# Fitting an antibody to a helix-turn-helix protein

A histidine on one of the target's helices sits where the antibody's two chains meet, touched by a heavy-chain serine and a light-chain phenylalanine. Around it lies a mix of nonpolar and acidic side chains. The target is a helix-turn-helix DNA binding domain protein, and the binder is an antibody Fv.

Target sequence: MSDTARHPSTQHLLDLFEYEHLPEPLQAVSMPFSTLAHALADQLGDGVEMTVGLRKLLESKDAMVRHAVIQRRARGASE

Starting design: VH: EVQLVESGGGLVQPGGSLRLSCAASGFTLRKYYIHWVRQAPGKGLEWVAVVNPLLNQINYADSVKGRFTISADTSKNTAYLQMNSLRAEDTAVYYCSRHLGGSRPAFDYWGQGTLVTVSS VL: DIQMTQSPSSLSASVGDRVTITCRASQDTIGFYAWYQQKPGKAPKLLIYSATRLQSGVPSRFSGSRSGTDFTLTISSLQPEDFATYYCQQLDVFLPIATFGQGTKVEIK

A model of the two together, with the target as the first chain:
């Protein structure tokens, strides 16, 4: 049996933390969330509460990224 | 192709200074953690310092803190290690390496190394 | 700082042998764990990241495992090209400071 297998629900949630497609200012906001999510999954492993925890962390990441988008629009940033 | 190329190594007297460069190609250095790792002759790997320009993060090993300064020039896609007050125990091959963070928290590419010799 | 204690310091094995190298972290703290291979005169090469994940291009005979603070690199069937020194590494999540084990030299008989 492979040591590397994760439950698909955990891996699905971890994939939602991918940030490389974002503009660099938003990558800077999102990257710490992805790093923390992967570290916790590595250390604590699969489980119902891991799934709950990752969903709540994802919601937090989405809110912070959205906040950063609103701030950039308010400044009228030229790109 | 991703590459890291170190340069600037050489022979220097104790108390002297030397500046190492880590030129990156095939990726944008700005959003990566760039690390310096050294290896004394016949010894193991010792982590030295890290910089990430996007996140404004810098840290040093205790053995070099106050003497070494890591920096990056994103316009040249190059990281630097300024080494001052050099000691014999700083003699090593110095490697630079990178990691991105997120799902890839490991040093996936390394340079070839540059030799620094601190000798009377 | 966290310390990574690697064992054995060296070993000799025959082609085809199963080889196991271990690392112990001094603390059960959150972090990322990796294994590197280094051949004489060359830079280290990443084998395993996140304790158990095989790096692209690395042969499947290499595997990593974790049990608490104990980390293991296994080579299921040693090949002549696996003569090298192996290092474990812990990478802090936040700082991110890295710490290497002292290395294991694998010699082919």
């Amino acid at each position: 049996m492979s040591d590397t297998a994760r439950h698909p629900s955990t891996q699905h949630l971890l994939d939602l933390f991918e940030y490389e497609h974002l503009p660099e200012p938003l990558q800077a906001v999102s990257m710490p969330f992805s790093t923390l999510a992967h570290a916790l999954a590595d250390q604590l492993g699969d489980g119902v509460e891991m799934t709950v925890g990752l969903r709540k962390l994802l919601e937090s990441k989405d809110a912070m990224v959205r906040h950063a988008v609103i701030q950039r629009r308010a400044r009228g940033a030229s790109e | 192709e991703v590459q890291l190329v170190e340069s600037g190594g050489g022979l220097v007297q104790p108390g002297g200074s030397l500046r190492l460069s880590c030129a990156a190609s095939g990726f944008t250095l700005r959003k990566y953690y760039i690390h310096w790792v050294r290896q004394a002759p016949g010894k193991g790997l010792e982590w030295v310092a890290v910089v990430n320009p996007l996140l404004n993060q810098i840290n040093y090993a205790d053995s070099v803190k106050g003497r070494f300064t890591i920096s990056a020039d994103t316009s040249k896609n190059t990281a630097y290690l300024q080494m001052n007050s050099l000691r014999a125990e700083d003699t090593a091959v110095y490697y630079c390496s990178r990691h991105l963070g997120g799902s890839r928290p490991a040093f996936d590419y390394w340079g070839q190394g540059t030799l620094v010799t601190v000798s009377s | 700082d966290i310390q990574m204690t690697q064992s054995p310091s060296s070993l000799s094995a025959s082609v085809g042998d199963r080889v196991t190298i271990t690392c112990r972290a001094s603390q059960d703290t959150i972090g990322f764990y990796a294994w590197y291979q280094q051949k004489p005169g060359k830079a280290p090469k990443l084998l395993i990241y996140s304790a158990t994940r095989l790096q692209s291009g690395v042969p499947s005979r290499f595997s990593g495992s974790r049990s608490g603070t104990d980390f293991t690199l296994t080579i299921s069937s040693l090949q002549p090209e696996d003569f090298a020194t192996y290092y474990c590494q812990q990478l802090d999540v936040f700082l991110p400071i890295a710490t290497f084990g002292q290395g294991t030299k694998v010699e082919i008989k």

The structures here are modeled, so every effect on binding is a prediction rather than a measurement. H: and L: mark the antibody's heavy and light chains, and unprefixed residues belong to the target. Numbering runs sequentially along each chain. Each round makes replacements in the working design, the best so far, and is compared with it.

## Round 1: L:D28E

Q: L:D28 in CDR-L1 only grazes Q43. What does a longer acid do?

A: Predicted binding is about the same. Glutamate also just grazes Q43, so the extra reach apparently adds little. Aspartate stays.

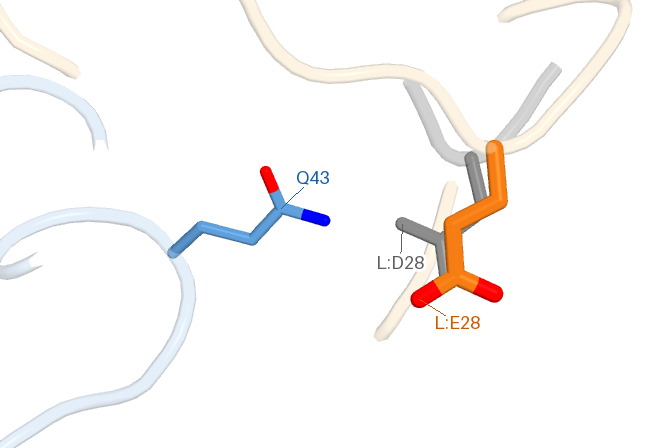
L:D28E near Q43, with the old side chain gray, the new one orange and target residues blue. Each close-up shows one of several predicted models, with close polar atoms joined by dashes; the text follows the consensus of the predictions, so the two can differ.

## Round 2: H:G102S and H:S103D

Q: In CDR-H3, the backbone of H:G102 hydrogen-bonds to T35, and H:S103 rests against H38. What happens with serine and aspartate?

A: The pair makes a poorer predicted binder and is dropped. H:S102 meets Y19, H:D103 stays against H38, and the T35 bond passes to H:G101. Elsewhere, H:L100 loses E20 and L:I30 loses its backbone bond to Q43. The loop seems to shift, though either replacement could be responsible.

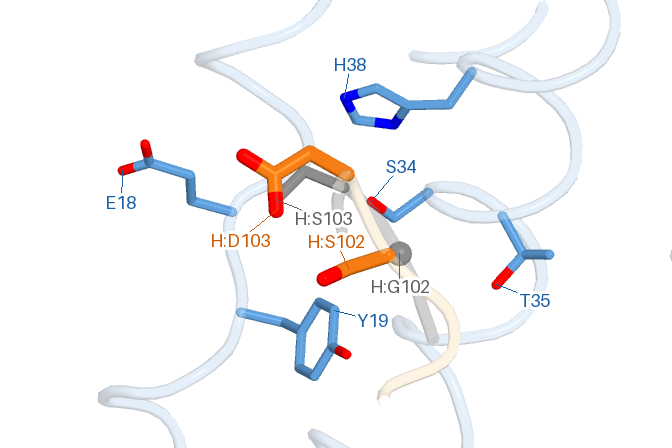
H:G102S and H:S103D among E18, Y19, S34, T35 and H38.

## Round 3: H:L100R

Q: H:L100 in CDR-H3 lies against E20. How does arginine compare?

A: Predicted binding is stronger, and H:L100R joins the working design. Arginine forms a salt bridge with E20, hydrogen-bonds to Q27 and leans on Y19. The likely benefit is a charged partner for an acid that leucine can only touch.

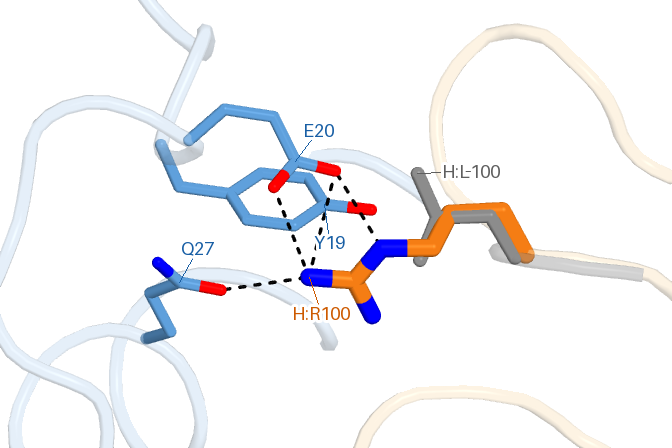
H:L100R with Y19, E20 and Q27.

## Round 4: L:I30V

Q: L:I30 in CDR-L1 contacts A39 and L40, and its backbone hydrogen-bonds to Q43. What does trimming it to valine do?

A: Little changes in predicted binding. Valine contacts A39 and Q43, which may offset losing L40 and the hydrogen bond. The replacement is not kept.

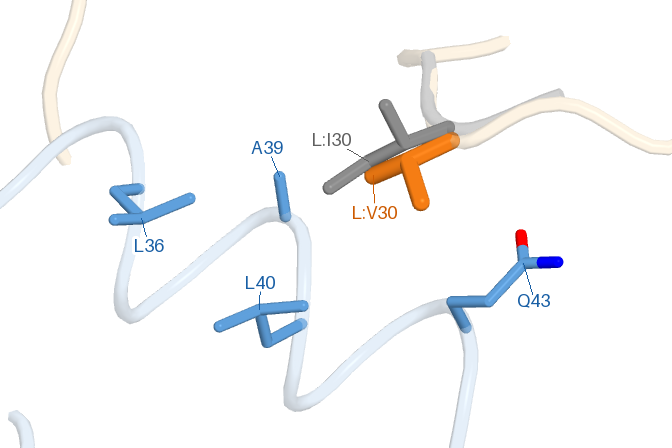
L:I30V beside L36, A39, L40 and Q43.

## Round 5: L:S50T

Q: L:S50 in CDR-L2 hydrogen-bonds to D42. How does threonine, which adds a methyl group, fare?

A: Predicted binding is weaker, so serine stays. Threonine only brushes D42, and the bond is gone. Its branch may keep the hydroxyl from lining up with the acid.

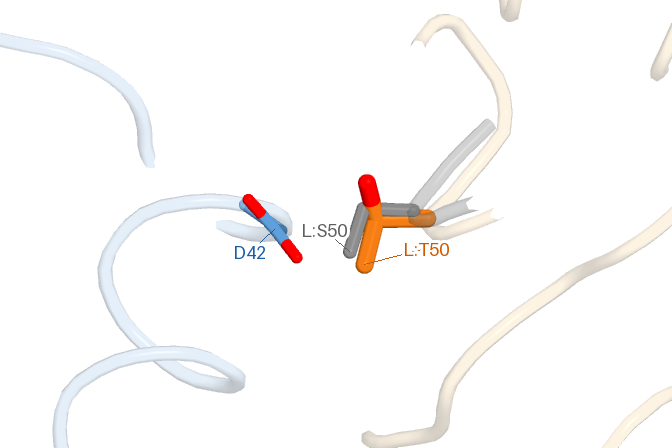
L:S50T next to D42.

## Round 6: H:P53R and L:I30L

Q: H:P53 in CDR-H2 has no lasting target contact, while L:I30 touches A39 and L40 and bonds to Q43. What do arginine and leucine bring?

A: This is a better predicted binder, and both replacements carry forward. H:R53 finds no consistent partner either. L:L30 nestles against A39, L40 and Q43, without the backbone bond. Leucine may fit this patch more closely, or removing proline may relax CDR-H2, but the round cannot separate the two.

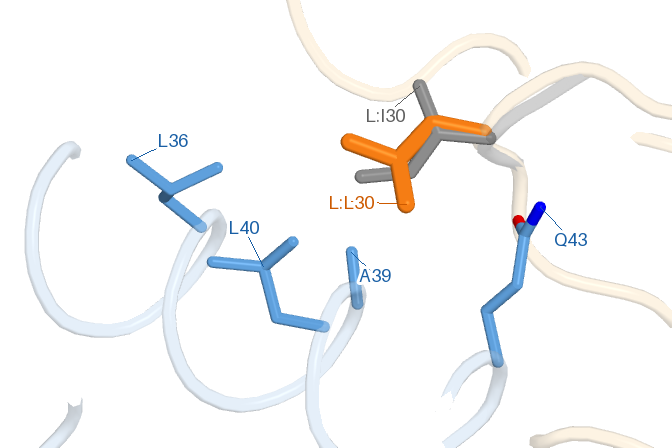
L:I30L beside L36, A39, L40 and Q43.

## Round 7: L:P96L

Q: L:P96 in CDR-L3 makes no regular contact with the target. Does leucine change anything?

A: Predicted binding holds about level, and proline stays. Leucine does not engage the target either. L:V93 loses A39 and L:F94 loses L36, suggesting that these contacts matter little.

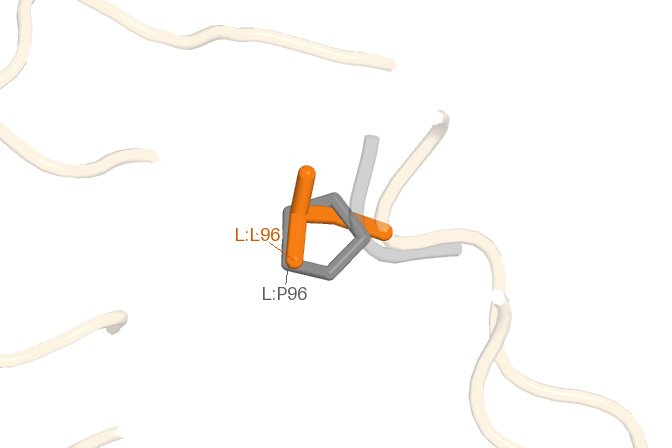
L:P96L, with no target residue close enough to draw.

## Round 8: H:S103T and L:S50T

Q: H:S103 touches H38, and L:S50 bonds to D42. What if both become threonine?

A: The result is a far poorer predicted binder, and both serines stay. H:T103 still touches H38, but L:T50 again lacks the D42 bond, and H:Y33 loses M31. The drop exceeds that for L:S50T alone, hinting at a cost from H:S103T, though the working design has also changed since then.

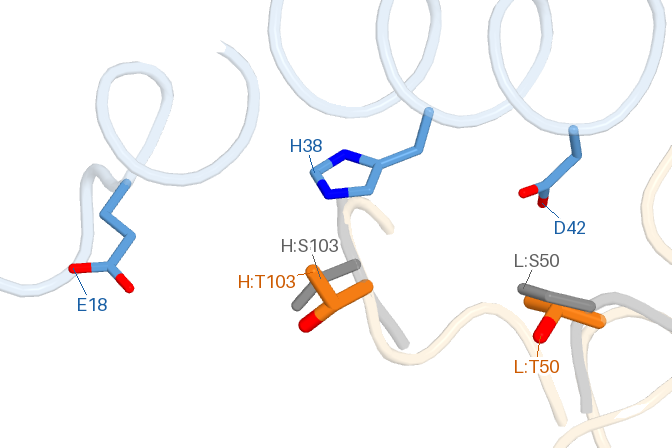
H:S103T and L:S50T with E18, H38 and D42.

## Round 9: H:K31P

Q: H:K31 in CDR-H1 lies along E24. What does a rigid proline do here?

A: It gives a comparable predicted binder and is not adopted. Proline skims E24, Q27 and M31. H:Y33 loses M31, while H:L54 gains Q27 and H:R100 settles against E20, so the changes may cancel.

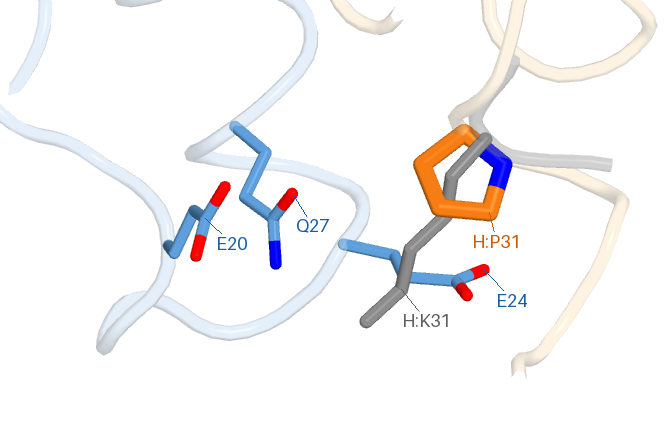
H:K31P near E20, E24 and Q27.

## Round 10: H:R100N and H:G102V

Q: H:R100 engages Y19, E20 and Q27, and the H:G102 backbone bonds to T35. How do asparagine and valine compare?

A: Predicted binding is far weaker, and neither is kept. H:N100 only brushes Y19 and M31. H:V102 contacts Y19, M31, S34 and H38, while the T35 bond moves to H:G101 and H:S103 loses H38. Losing the salt bridge probably hurts, and valine may displace the loop, but their shares are unknown.

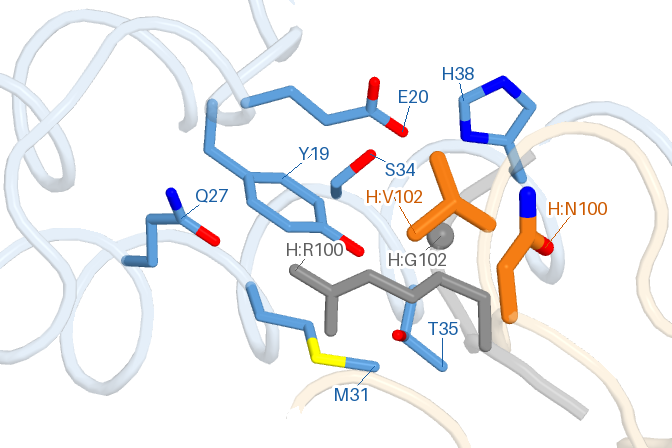
H:R100N and H:G102V amid Y19, E20, Q27, M31, S34, T35 and H38.

## Round 11: H:L54N and L:F32Y

Q: H:L54 in CDR-H2 touches E24 and A28, and L:F32 in CDR-L1 covers T35, H38 and A39. What if both become more polar?

A: The design is a much poorer predicted binder and is set aside. H:N54 hardly reaches E24 or A28. L:Y32 keeps the ring's contacts and adds hydrogen bonds to the backbone of T35 and A39. Lost leucine packing, the cost of burying a hydroxyl, or both could outweigh those bonds.

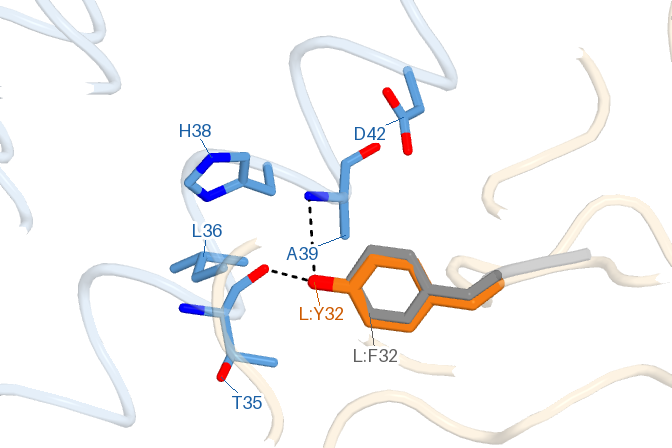
L:F32Y with T35, L36, H38, A39 and D42.

## Round 12: L:V93I

Q: L:V93 in CDR-L3 rests on A39. Does an extra carbon matter?

A: Predicted binding is essentially unchanged. Isoleucine rests on the same alanine and seems to find nothing more, so valine stays.

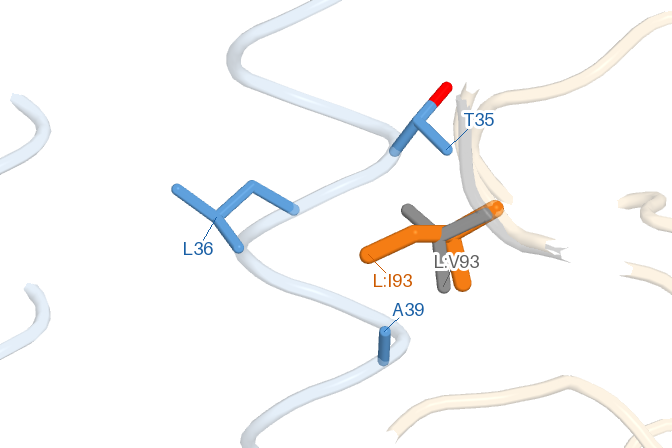
L:V93I near T35, L36 and A39.

## Round 13: L:T52Y

Q: L:T52 in CDR-L2 just reaches T4. What does an aromatic ring do there?

A: The predicted binder is about as good as before, and threonine stays. Tyrosine lies against D3 and T4, while H:L54 gains Q27 and L:F94 loses L36. Contact near the target's N-terminus may be worth little.

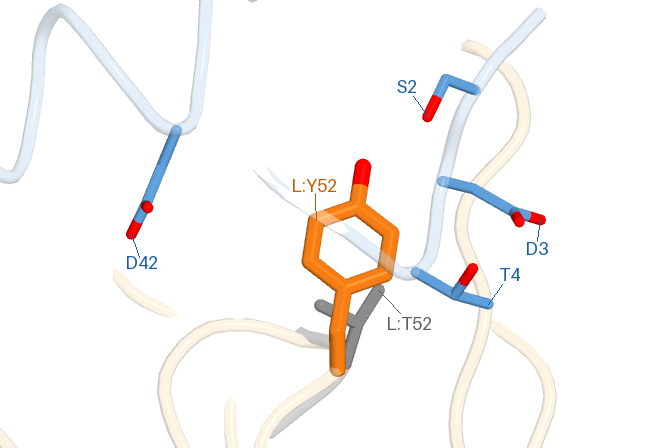
L:T52Y with S2, D3, T4 and D42.

## Round 14: L:F32W

Q: L:F32 sits over T35, H38 and A39. How does the larger tryptophan fare?

A: It is a poorer predicted binder, so phenylalanine stays. L:W32 contacts H38, A39 and D42 but leaves T35, and H:Y33 loses M31. H:L54 gains Q27 and L:R53 forms a salt bridge with D42, evidently without making up the difference. The bigger ring may unsettle the fit against the helix.

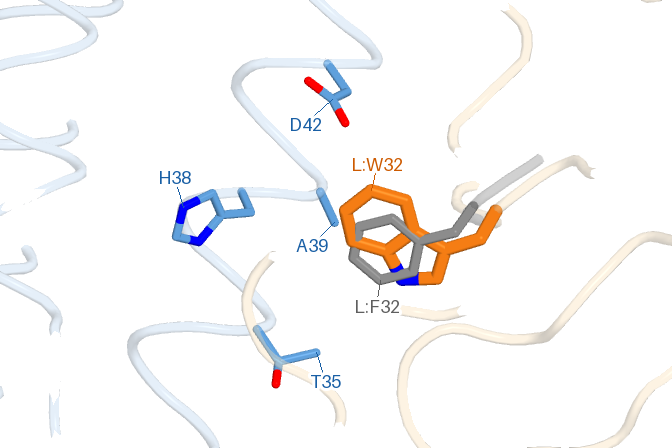
L:F32W with T35, H38, A39 and D42.

## Round 15: L:S50N

Q: L:S50 hydrogen-bonds to D42. What happens with an amide in place of its hydroxyl?

A: Asparagine weakens predicted binding and is dropped. It keeps a hydrogen bond to D42 and also presses against that residue, while H:Y33 loses M31. Together with the threonine result, this suggests that small size matters here as well as the bond.

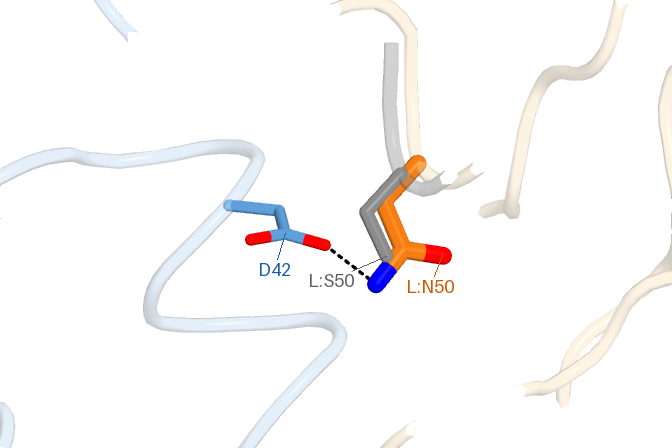
L:S50N next to D42.

## Round 16: H:G102Y and L:L30H

Q: H:G102 bonds to T35 through its backbone, and L:L30 touches A39, L40 and Q43. What do rings at both positions do?

A: Predicted binding is far weaker, and the working design stands. The complex cannot be modeled reliably, so there are no new contacts to interpret. Tyrosine might crowd CDR-H3, or histidine might suit the largely nonpolar patch poorly.

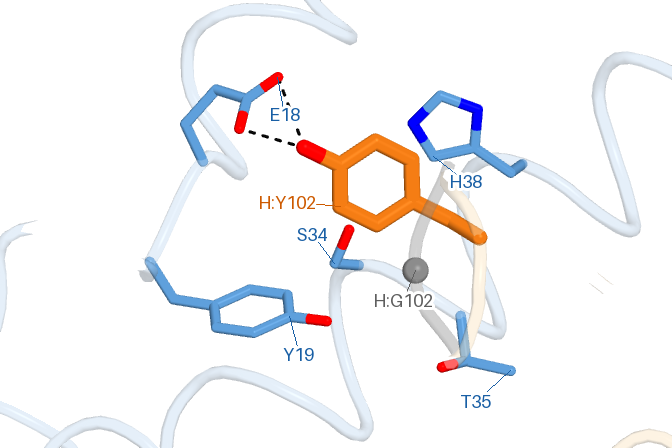
H:G102Y with E18, Y19, S34, T35 and H38.

## Round 17: H:P105N

Q: H:P105 in CDR-H3 has no persistent target contact. How does asparagine compare?

A: It makes a better predicted binder and is kept. H:N105 only grazes T35, but H:R100 gains a salt bridge with E18 and settles against E20, giving up its Q27 bond. H:L54 picks up Q27, and H:Y33 loses M31. Removing proline may let the loop present its arginine to both acids.

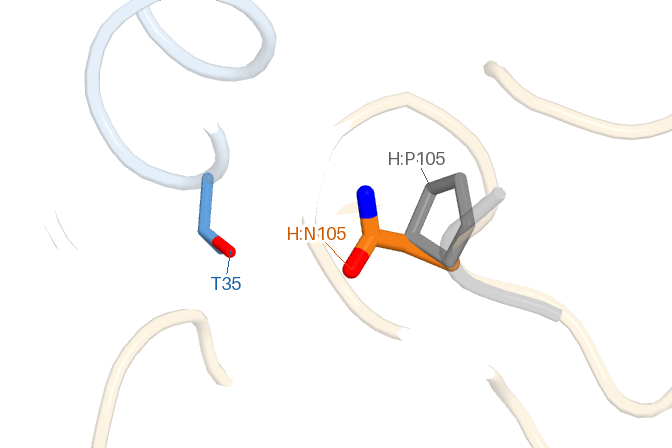
H:P105N near T35.

## The final design

The best design carries H:P53R, H:L100R, H:P105N and L:I30L. It is a far better predicted binder than the starting design, and its interface is modeled with confidence.

Final sequence: VH: EVQLVESGGGLVQPGGSLRLSCAASGFTLRKYYIHWVRQAPGKGLEWVAVVNRLLNQINYADSVKGRFTISADTSKNTAYLQMNSLRAEDTAVYYCSRHRGGSRNAFDYWGQGTLVTVSS VL: DIQMTQSPSSLSASVGDRVTITCRASQDTLGFYAWYQQKPGKAPKLLIYSATRLQSGVPSRFSGSRSGTDFTLTISSLQPEDFATYYCQQLDVFLPIATFGQGTKVEIK

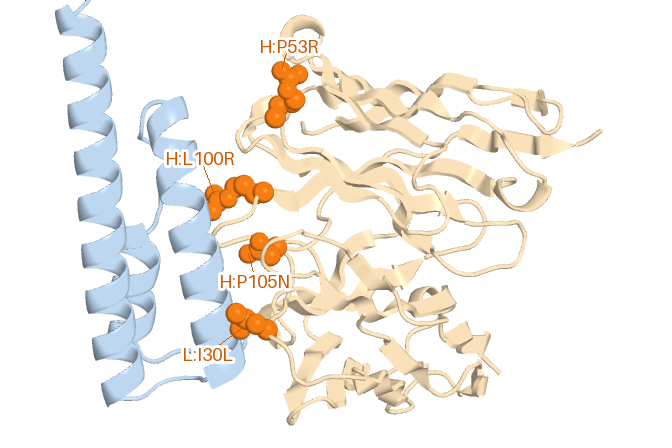
The final complex, with the target pale blue, the binder pale orange and side chains that differ from the start as orange spheres.

## What this target wants

The predictions favor a positive charge facing the acidic loop residues E18 and E20, supplied by H:R100, with asparagine preferred to proline nearby at H:105. H:R30 likewise pairs with E24, though no round tests it.

Along the helical surface, the modeled interface uses nonpolar side chains: H:L54 and H:L55 around A28 and M31, L:F32 over T35, H38 and A39, and L:L30 against A39 and L40. That last leucine is favored in combination with H:R53.

Where the antibody approaches closely, the predictions lean toward small residues: H:G102 at T35, H:S103 at E18 and H38, and L:S50 at D42. The evidence is clearest for L:S50, since the other two change only in paired replacements.

For stronger predicted binding, avoid enlarging L:S50 or L:F32, and be wary of adding bulk at H:G102 or H:S103, removing the charge of H:R100, or making H:L54 polar. Extra contacts alone do not ensure a better predicted binder: this surface appears to favor matched charges and side chains sized to the space.